The target is an adhesin from Emticicia.

Target sequence: MIVFTPEAKKEILRTFSSPGIPDGYALRVGMKGGACSGSYLLGLDKASVHDEVYEIEGVVVVIDRRHLMYVIGTKIDYTQTDAGAGFVIMKE

Starting minibinder: HKKKFDAFVLLIDKKVGQISYSKAKAEENEDGKVDVKATLKSGKEYYITLDVKAEELEEKYYDAIAIDKNGNTLEALVLVFKKEQ

Here is the predicted structure of the unmutated complex.
Amino acid sequence: MIVFTPEAKKEILRTFSSPGIPDGYALRVGMKGGACSGSYLLGLDKASVHDEVYEIEGVVVVIDRRHLMYVIGTKIDYTQTDAGAGFVIMKE
Amino acid sequence: HKKKFDAFVLLIDKKVGQISYSKAKAEENEDGKVDVKATLKSGKEYYITLDVKAEELEEKYYDAIAIDKNGNTLEALVLVFKKEQ
């Protein structure tokens, strides 16, 4: 199960309510790169036949089945740093 | 006179483990490739050129490097939306 902090959920919902995003896009949670050097990915994407689709706290989330074991149990936060605001994805 | 697109940009800062995103504008440049400008909520701007011709553009994420006006770089992923018809 993926957990959103209140700030992360607020920012995600704001993005999906904004104009300019075509229908059919959901929140992609996954991995970029290989298992040894991979990093988490968060963005917009359409579901494909290889994805599992969830509704988590009102957010439609798509996850590639190959990434599921790595992203289940993560916490998604939205924080402010010196570099600016952004998402941080962490294992508990 | 040049083609224009709406886009979505992910900026990946591996040093702090952050992912930022922004809606962006994309435009065909003089070489026929695609330039993308992302403006974050802070007002900070990043400039990207995709290594793809605008006429060959697909609605998928492209790997790229985002550059601010001071020359600092971040890894980027760019999704360019096709216009509705």

Every structure here, and every verdict on whether a mutation strengthens, weakens or maintains binding, is computed rather than measured.

## Design 1: Asp13 and Glu59

Is a binder carrying p.Asp13Leu and p.Glu59Tyr likely to gain or lose affinity against the starting baseline?

Prediction: Likely to lose a great deal. In the baseline, binder Asp13 only grazes target Ala83, while the binder's loop residue Glu59 hydrogen-bonds to target Tyr25. Replacing both acids leaves no reliable pose, and neither mutation can be blamed individually.

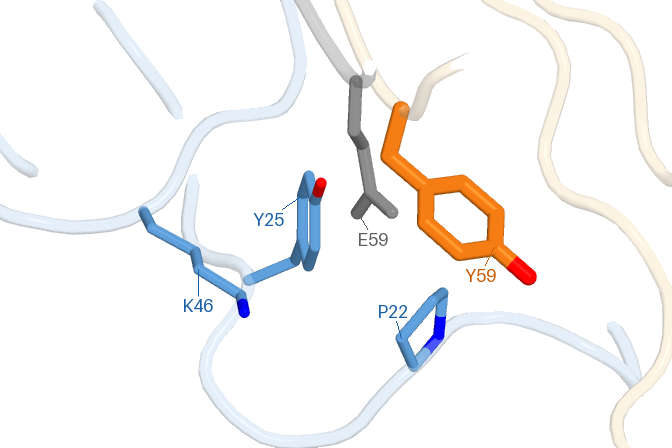
Binder p.Glu59Tyr, with the old side chain in gray, the new one in orange, and target Pro22, Tyr25 and Lys46 in blue. These views use one predicted model apiece and draw its polar contacts as dashes; the text goes by what most predictions agree on, which may be fewer bonds.

## Design 2: Phe81

Should we expect p.Phe81Lys to improve or worsen binding?

Prediction: It worsens it sharply. Binder Phe81 sits in a loop and rests against target Pro22 and Tyr25. With lysine, the binder cannot be placed confidently, probably because a flexible, charged chain is a poor partner for those two rings.

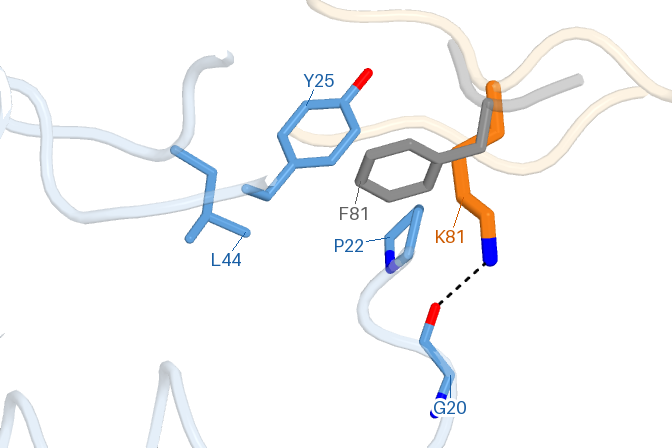
Binder p.Phe81Lys beside target Gly20, Pro22, Tyr25 and Leu44.

## Design 3: Tyr61

For predicted binding, is p.Tyr61Met an upgrade or a downgrade?

Prediction: A downgrade. The binder's loop residue Tyr61 lies against target Leu44 and hydrogen-bonds to its backbone. Methionine loses the bond and only brushes that residue, suggesting that a ring fills this spot better.

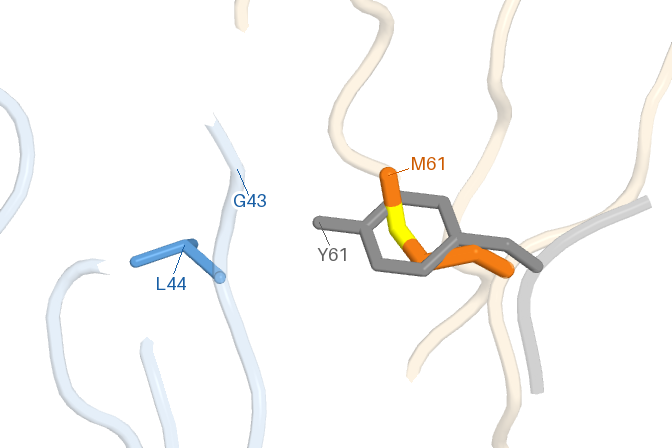
Binder p.Tyr61Met with target Gly43 and Leu44.

## Design 4: Ile19

True or false: p.Ile19Phe and the baseline are modelled to bind about equally?

Prediction: False; the variant binds worse. Binder Ile19, on strand 2, contacts target Leu41 and shares a backbone hydrogen bond with target Phe87. Phenylalanine keeps both and adds packing against target Tyr40, Phe87 and Ile89, but binder Leu10 loses target Gly43. The bulkier ring may nudge the neighboring strand out of place.

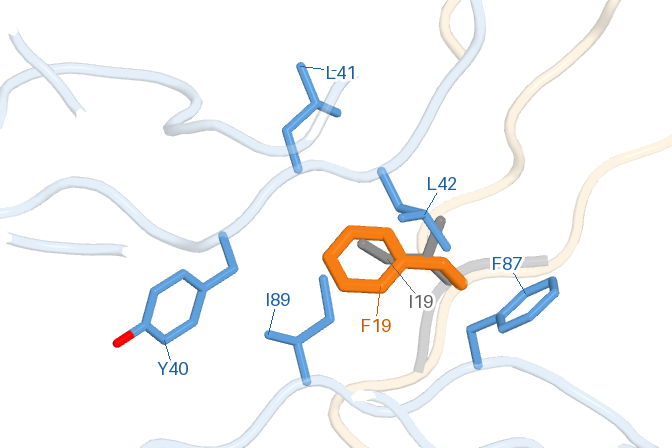
Binder p.Ile19Phe among target Tyr40, Leu41, Phe87 and Ile89.

## Design 5: Tyr21 and Tyr61

Is affinity likely to rise or fall with p.Tyr21Phe and p.Tyr61Phe together?

Prediction: Likely neither; it probably holds, and the baseline stays. On binder strand 2, Phe21 gives up the hydrogen bond to target Thr15 but gains contact with target Leu27, Leu42 and Gly43. Binder Phe61 still leans on target Leu44, without the backbone bond. Either both hydroxyls are dispensable or the two effects cancel.

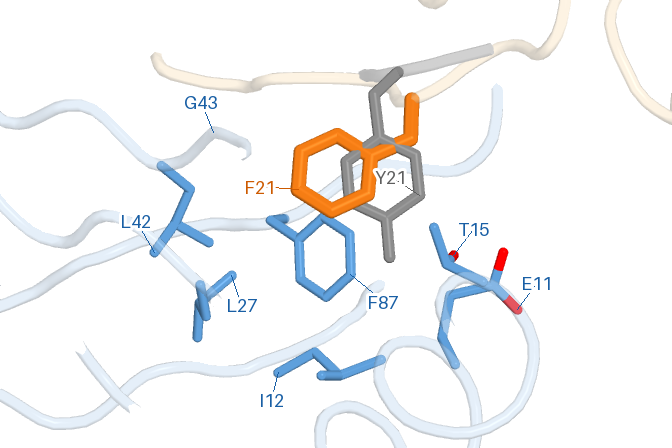
Binder p.Tyr21Phe among target Thr15, Leu27, Leu42, Gly43 and Phe87.

## Design 6: Glu75

Does p.Glu75Arg help or hurt predicted binding?

Prediction: It hurts. Binder Glu75, on strand 6, forms a salt bridge with target Lys32, whereas arginine finds no lasting partner. Losing the attraction between opposite charges is the likely cost.

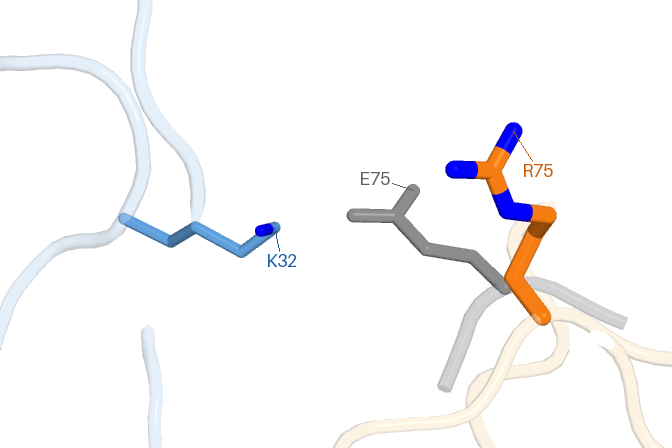
Binder p.Glu75Arg and target Lys32.

## Design 7: Phe8

Is p.Phe8Gln an upgrade or a downgrade in computed affinity?

Prediction: A large downgrade. Binder Phe8, on strand 1, covers target Gly43 and Leu44, and the glutamine version yields no trustworthy complex. A polar amide is presumably ill suited to this largely nonpolar patch.

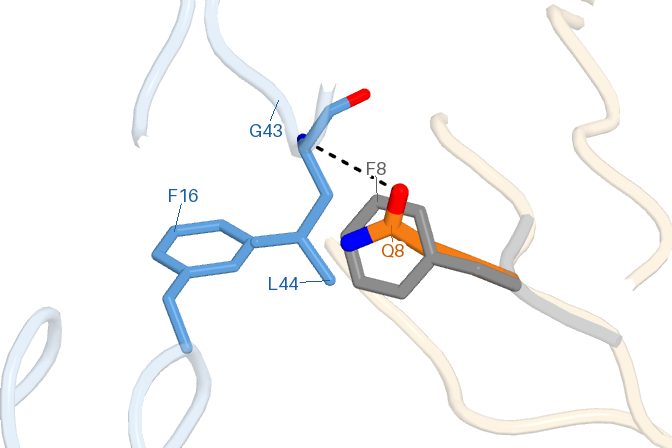
Binder p.Phe8Gln near target Phe16, Gly43 and Leu44.

## Design 8: Tyr61

Claim: p.Tyr61Trp leaves expected binding about where it is. True or false?

Prediction: False; binding weakens. Like tyrosine, binder Trp61 contacts target Leu44 and bonds to its backbone, and it also reaches target Gly43. However, binder Phe8 trades target Gly43 for Thr15, and binder Lys23 loses its hydrogen bond to the backbone of target Pro19. The larger ring may fit only at its neighbors' expense.

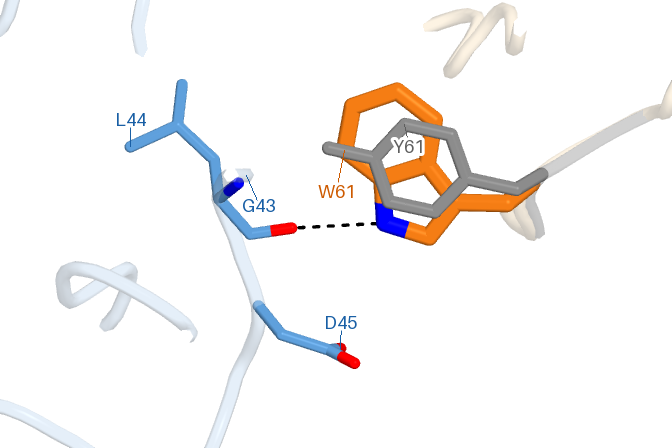
Binder p.Tyr61Trp beside target Gly43, Leu44 and Asp45.

## Design 9: Gln18 and Tyr61

Is a design with p.Gln18His and p.Tyr61Phe likely to gain or lose affinity?

Prediction: Likely to lose it by a wide margin. In the baseline, Gln18 on binder strand 2 hydrogen-bonds to target Thr81 and the backbones of target Thr79 and Gly84. The variant has no dependable pose. Histidine may be unable to copy those amide bonds, but binder Phe61 also lacks the hydroxyl that bonds to target Leu44. Design 5 tolerates that loss, though only alongside another mutation.

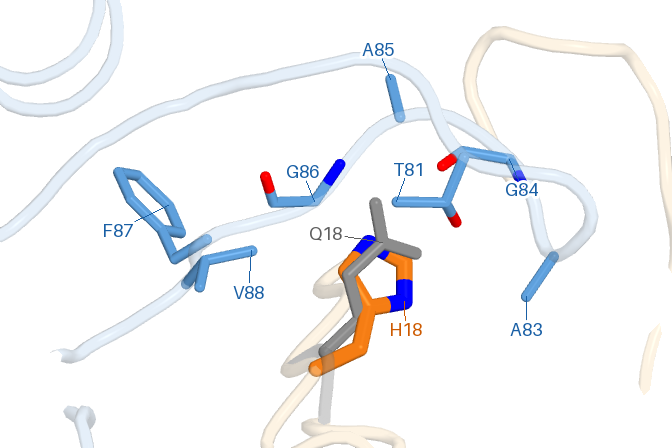
Binder p.Gln18His with target Thr81, Gly84, Ala85 and Gly86.

## Design 10: Ile19 and Glu59

Do p.Ile19Phe and p.Glu59Asn together improve or worsen modelled binding?

Prediction: They worsen it. No convincing pose emerges, so we cannot follow binder residue 19's contact with target Leu41 or binder residue 59's bond to target Tyr25. The phenylalanine is unfavorable alone, and the asparagine does not rescue it.

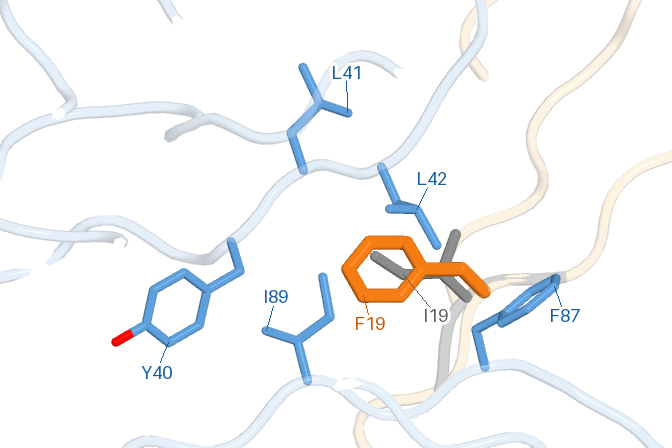
Binder p.Ile19Phe near target Tyr40, Leu41, Phe87 and Ile89.

## Design 11: Ile19 and Glu75

For expected binding, is p.Ile19Thr plus p.Glu75Arg a step up or down?

Prediction: A step down. Binder Thr19 keeps the backbone bond to target Phe87, but its smaller, more polar side chain loses target Leu41. Binder Arg75 replaces a salt bridge with a positive charge near target Lys32. Since the arginine hurts on its own, threonine's share is unclear.

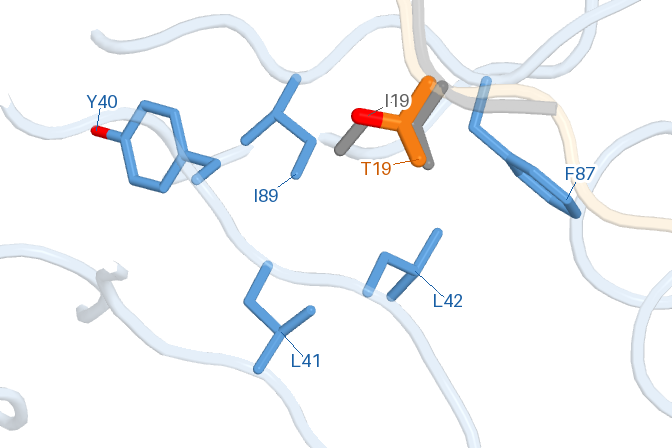
Binder p.Ile19Thr beside target Tyr40, Leu41 and Phe87.

## Design 12: Phe81

True or false: p.Phe81Asn roughly matches the baseline in computed affinity?

Prediction: False; it binds less well. Swapping the binder's ring for a small amide leaves the pose uncertain. Together with the lysine result, this suggests that target Pro22 and Tyr25 prefer a broad hydrophobic partner.

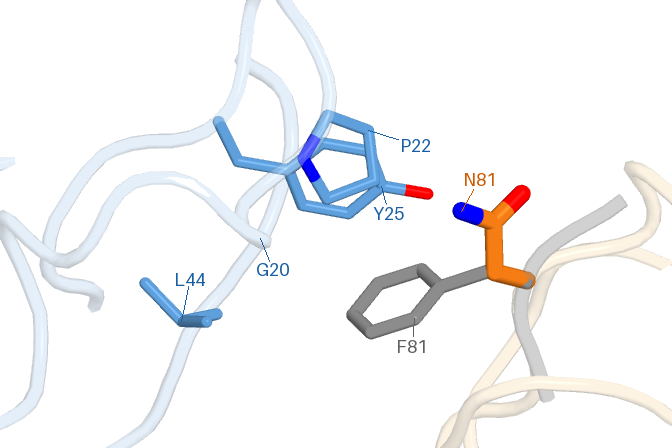
Binder p.Phe81Asn with target Gly20, Pro22, Tyr25 and Leu44.

## Design 13: Tyr21

Is the p.Tyr21Met design likely to gain or lose affinity?

Prediction: Likely to gain, and it becomes the baseline. Binder Met21 nestles against target Thr15 and Phe87 as tyrosine does, but without the hydrogen bond to Thr15. Phenylalanine also drops that bond in the neutral Design 5, so methionine's advantage may lie in a flexible chain that settles more comfortably than a ring. The contacts alone do not explain it.

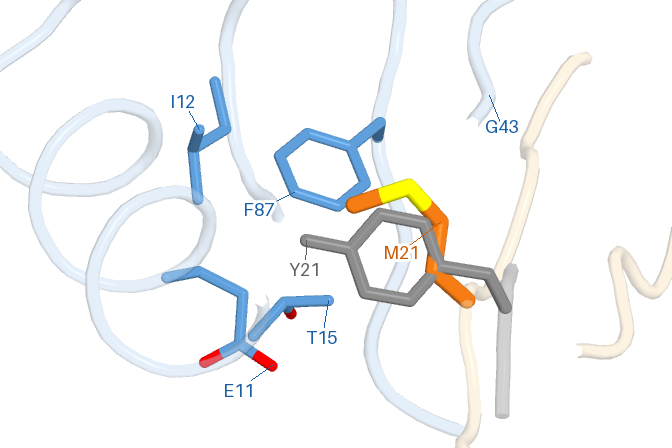
Binder p.Tyr21Met among target Thr15, Gly43 and Phe87.

## Design 14: Leu10 and Lys41

Does adding p.Leu10His and p.Lys41His to the Met21 baseline improve or worsen predicted binding?

Prediction: It worsens it. On binder strand 1, His10 keeps target Gly43, loses target Leu42 and hydrogen-bonds to the backbone of target Leu44. In a binder loop, His41 gives up the salt bridge to target Glu11, while a hydrogen bond replaces the like-charge encounter with target Arg14. The new bonds apparently fail to repay the lost packing and charge pairing, though the two effects cannot be separated.

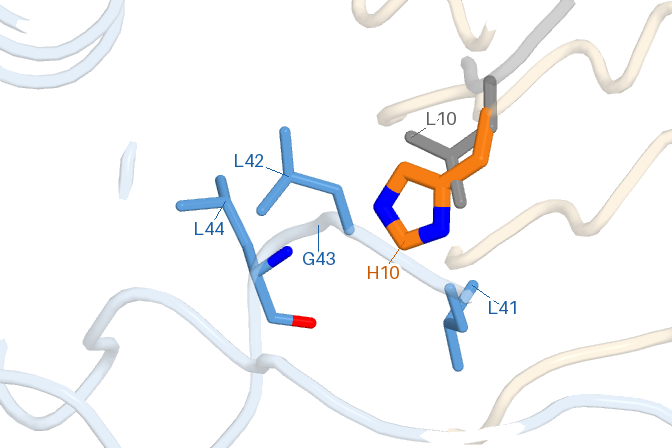
Binder p.Leu10His alongside target Leu41, Leu42, Gly43 and Leu44.

## Design 15: Phe8 and Lys23

For modelled binding, is p.Phe8Leu with p.Lys23Ala an upgrade or a downgrade?

Prediction: A large upgrade, and both mutations join the baseline. Binder Leu8 keeps target Leu44 and exchanges target Gly43 for Ile21. On binder strand 2, Ala23 also meets target Ile21, giving up lysine's contact with target Ser18 and its bond to the backbone of target Pro19.

Nearby, binder Met21 gains target Gly43 and Leu44, and binder Asp6 reaches target Gly20. Binder Leu10 loses target Leu42, and binder Ser20 loses its bond to the backbone of target Ala85. Smaller nonpolar side chains may let the surfaces close around target Ile21, but the credit belongs to the pair.

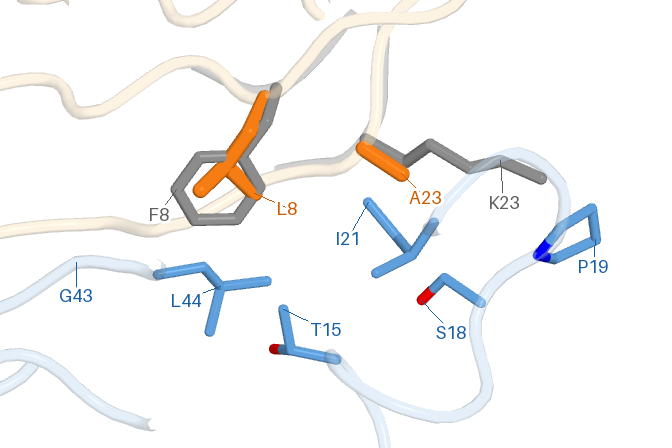
Binder p.Phe8Leu and p.Lys23Ala with target Ser18, Pro19, Ile21, Gly43 and Leu44.

## Design 16: Glu84

Claim: p.Glu84Lys and the updated baseline are expected to bind about equally. True or false?

Prediction: True, and the mutation is not kept. Binder position 84 lies in a loop and makes no persistent target contact with either side chain, which is probably why reversing its charge matters so little.

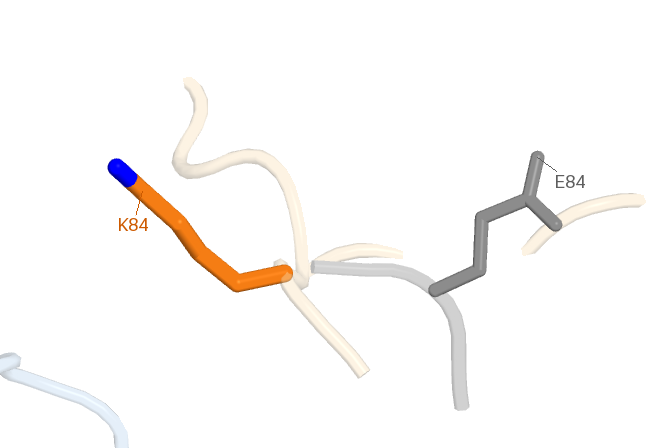
Binder p.Glu84Lys, with the old binder overlaid on the new pose and no target residue near enough to draw.

## Design 17: Ala64 and Glu84

Are p.Ala64Gly and p.Glu84Lys together likely to raise or lower affinity?

Prediction: Likely neither, so the baseline stands. Binder positions 64, on strand 5, and 84 have no stable target partner before or after. Binder Met21 swaps target Leu44 for Leu42 at no apparent cost. With the lysine neutral alone, the glycine looks neutral too.

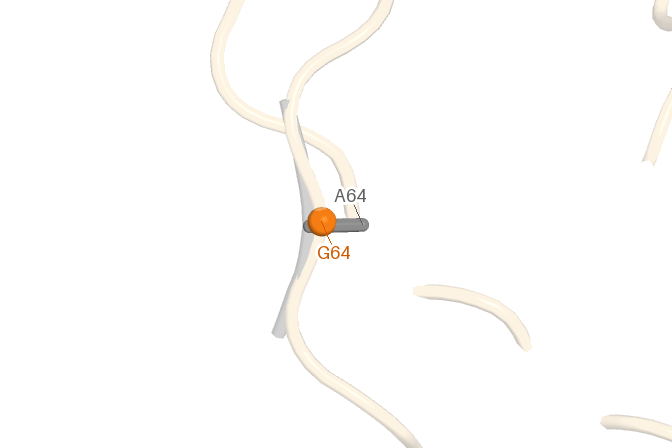
Binder p.Ala64Gly, with no target residue close enough to show.

## Design 18: Gln18 and Leu79

Should p.Gln18Ala with p.Leu79Phe be expected to strengthen or weaken binding?

Prediction: They weaken it. Binder Ala18 loses glutamine's hydrogen bonds to target Thr79 and Gly84 and only skims the surface. On binder strand 6, Phe79 contacts target Tyr25 just as leucine does, while binder Leu77 loses target Leu41 and binder Met21 loses target Leu44. The missing bonds are a plausible cause, but neither mutation is tested alone.

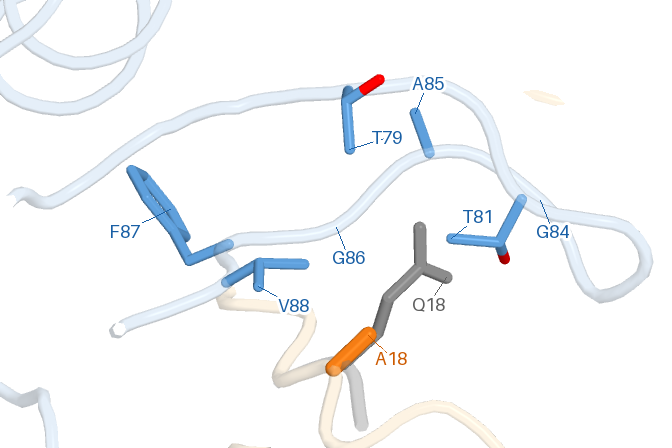
Binder p.Gln18Ala near target Thr79, Thr81, Gly84 and Gly86.

## What this target wants

The best binder overall is Design 15, which carries p.Phe8Leu, p.Tyr21Met and p.Lys23Ala. It is predicted to bind far better than the start, with a confidently modelled interface.

Final sequence: HKKKFDALVLLIDKKVGQISMSAAKAEENEDGKVDVKATLKSGKEYYITLDVKAEELEEKYYDAIAIDKNGNTLEALVLVFKKEQ

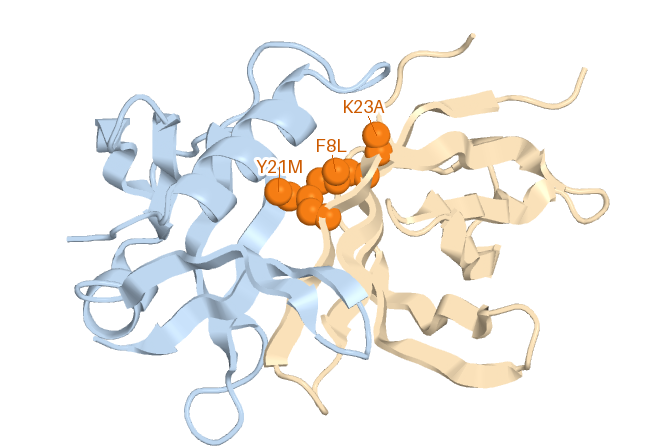
The final complex, with the target in pale blue, the binder in pale orange and the mutated side chains as orange spheres.

The predictions favor a nonpolar center of modest bulk: binder Leu8, Met21 and Ala23 against target Thr15, Ile21, Gly43, Leu44 and Phe87. Around it, they favor keeping binder Leu10 over target Gly43, binder Ile19 on target Leu41, a single aromatic ring at binder position 61 beside target Leu44, and binder Phe81 against target Pro22 and Tyr25.

Among polar contacts, they favor an acid at binder position 75, which joins binder Asp63 in pairing with target Lys32. Binder Gln18, Lys41 and Glu59 also look worth keeping for their hydrogen bonds or salt bridge, although that evidence comes only from paired mutations.

The predictions argue against polar replacements at binder positions 8 and 81, a positive charge facing target Lys32, and extra bulk at binder positions 19 and 61. Fit appears to matter more than reach here, since a larger side chain can touch more of the target and still lower predicted affinity.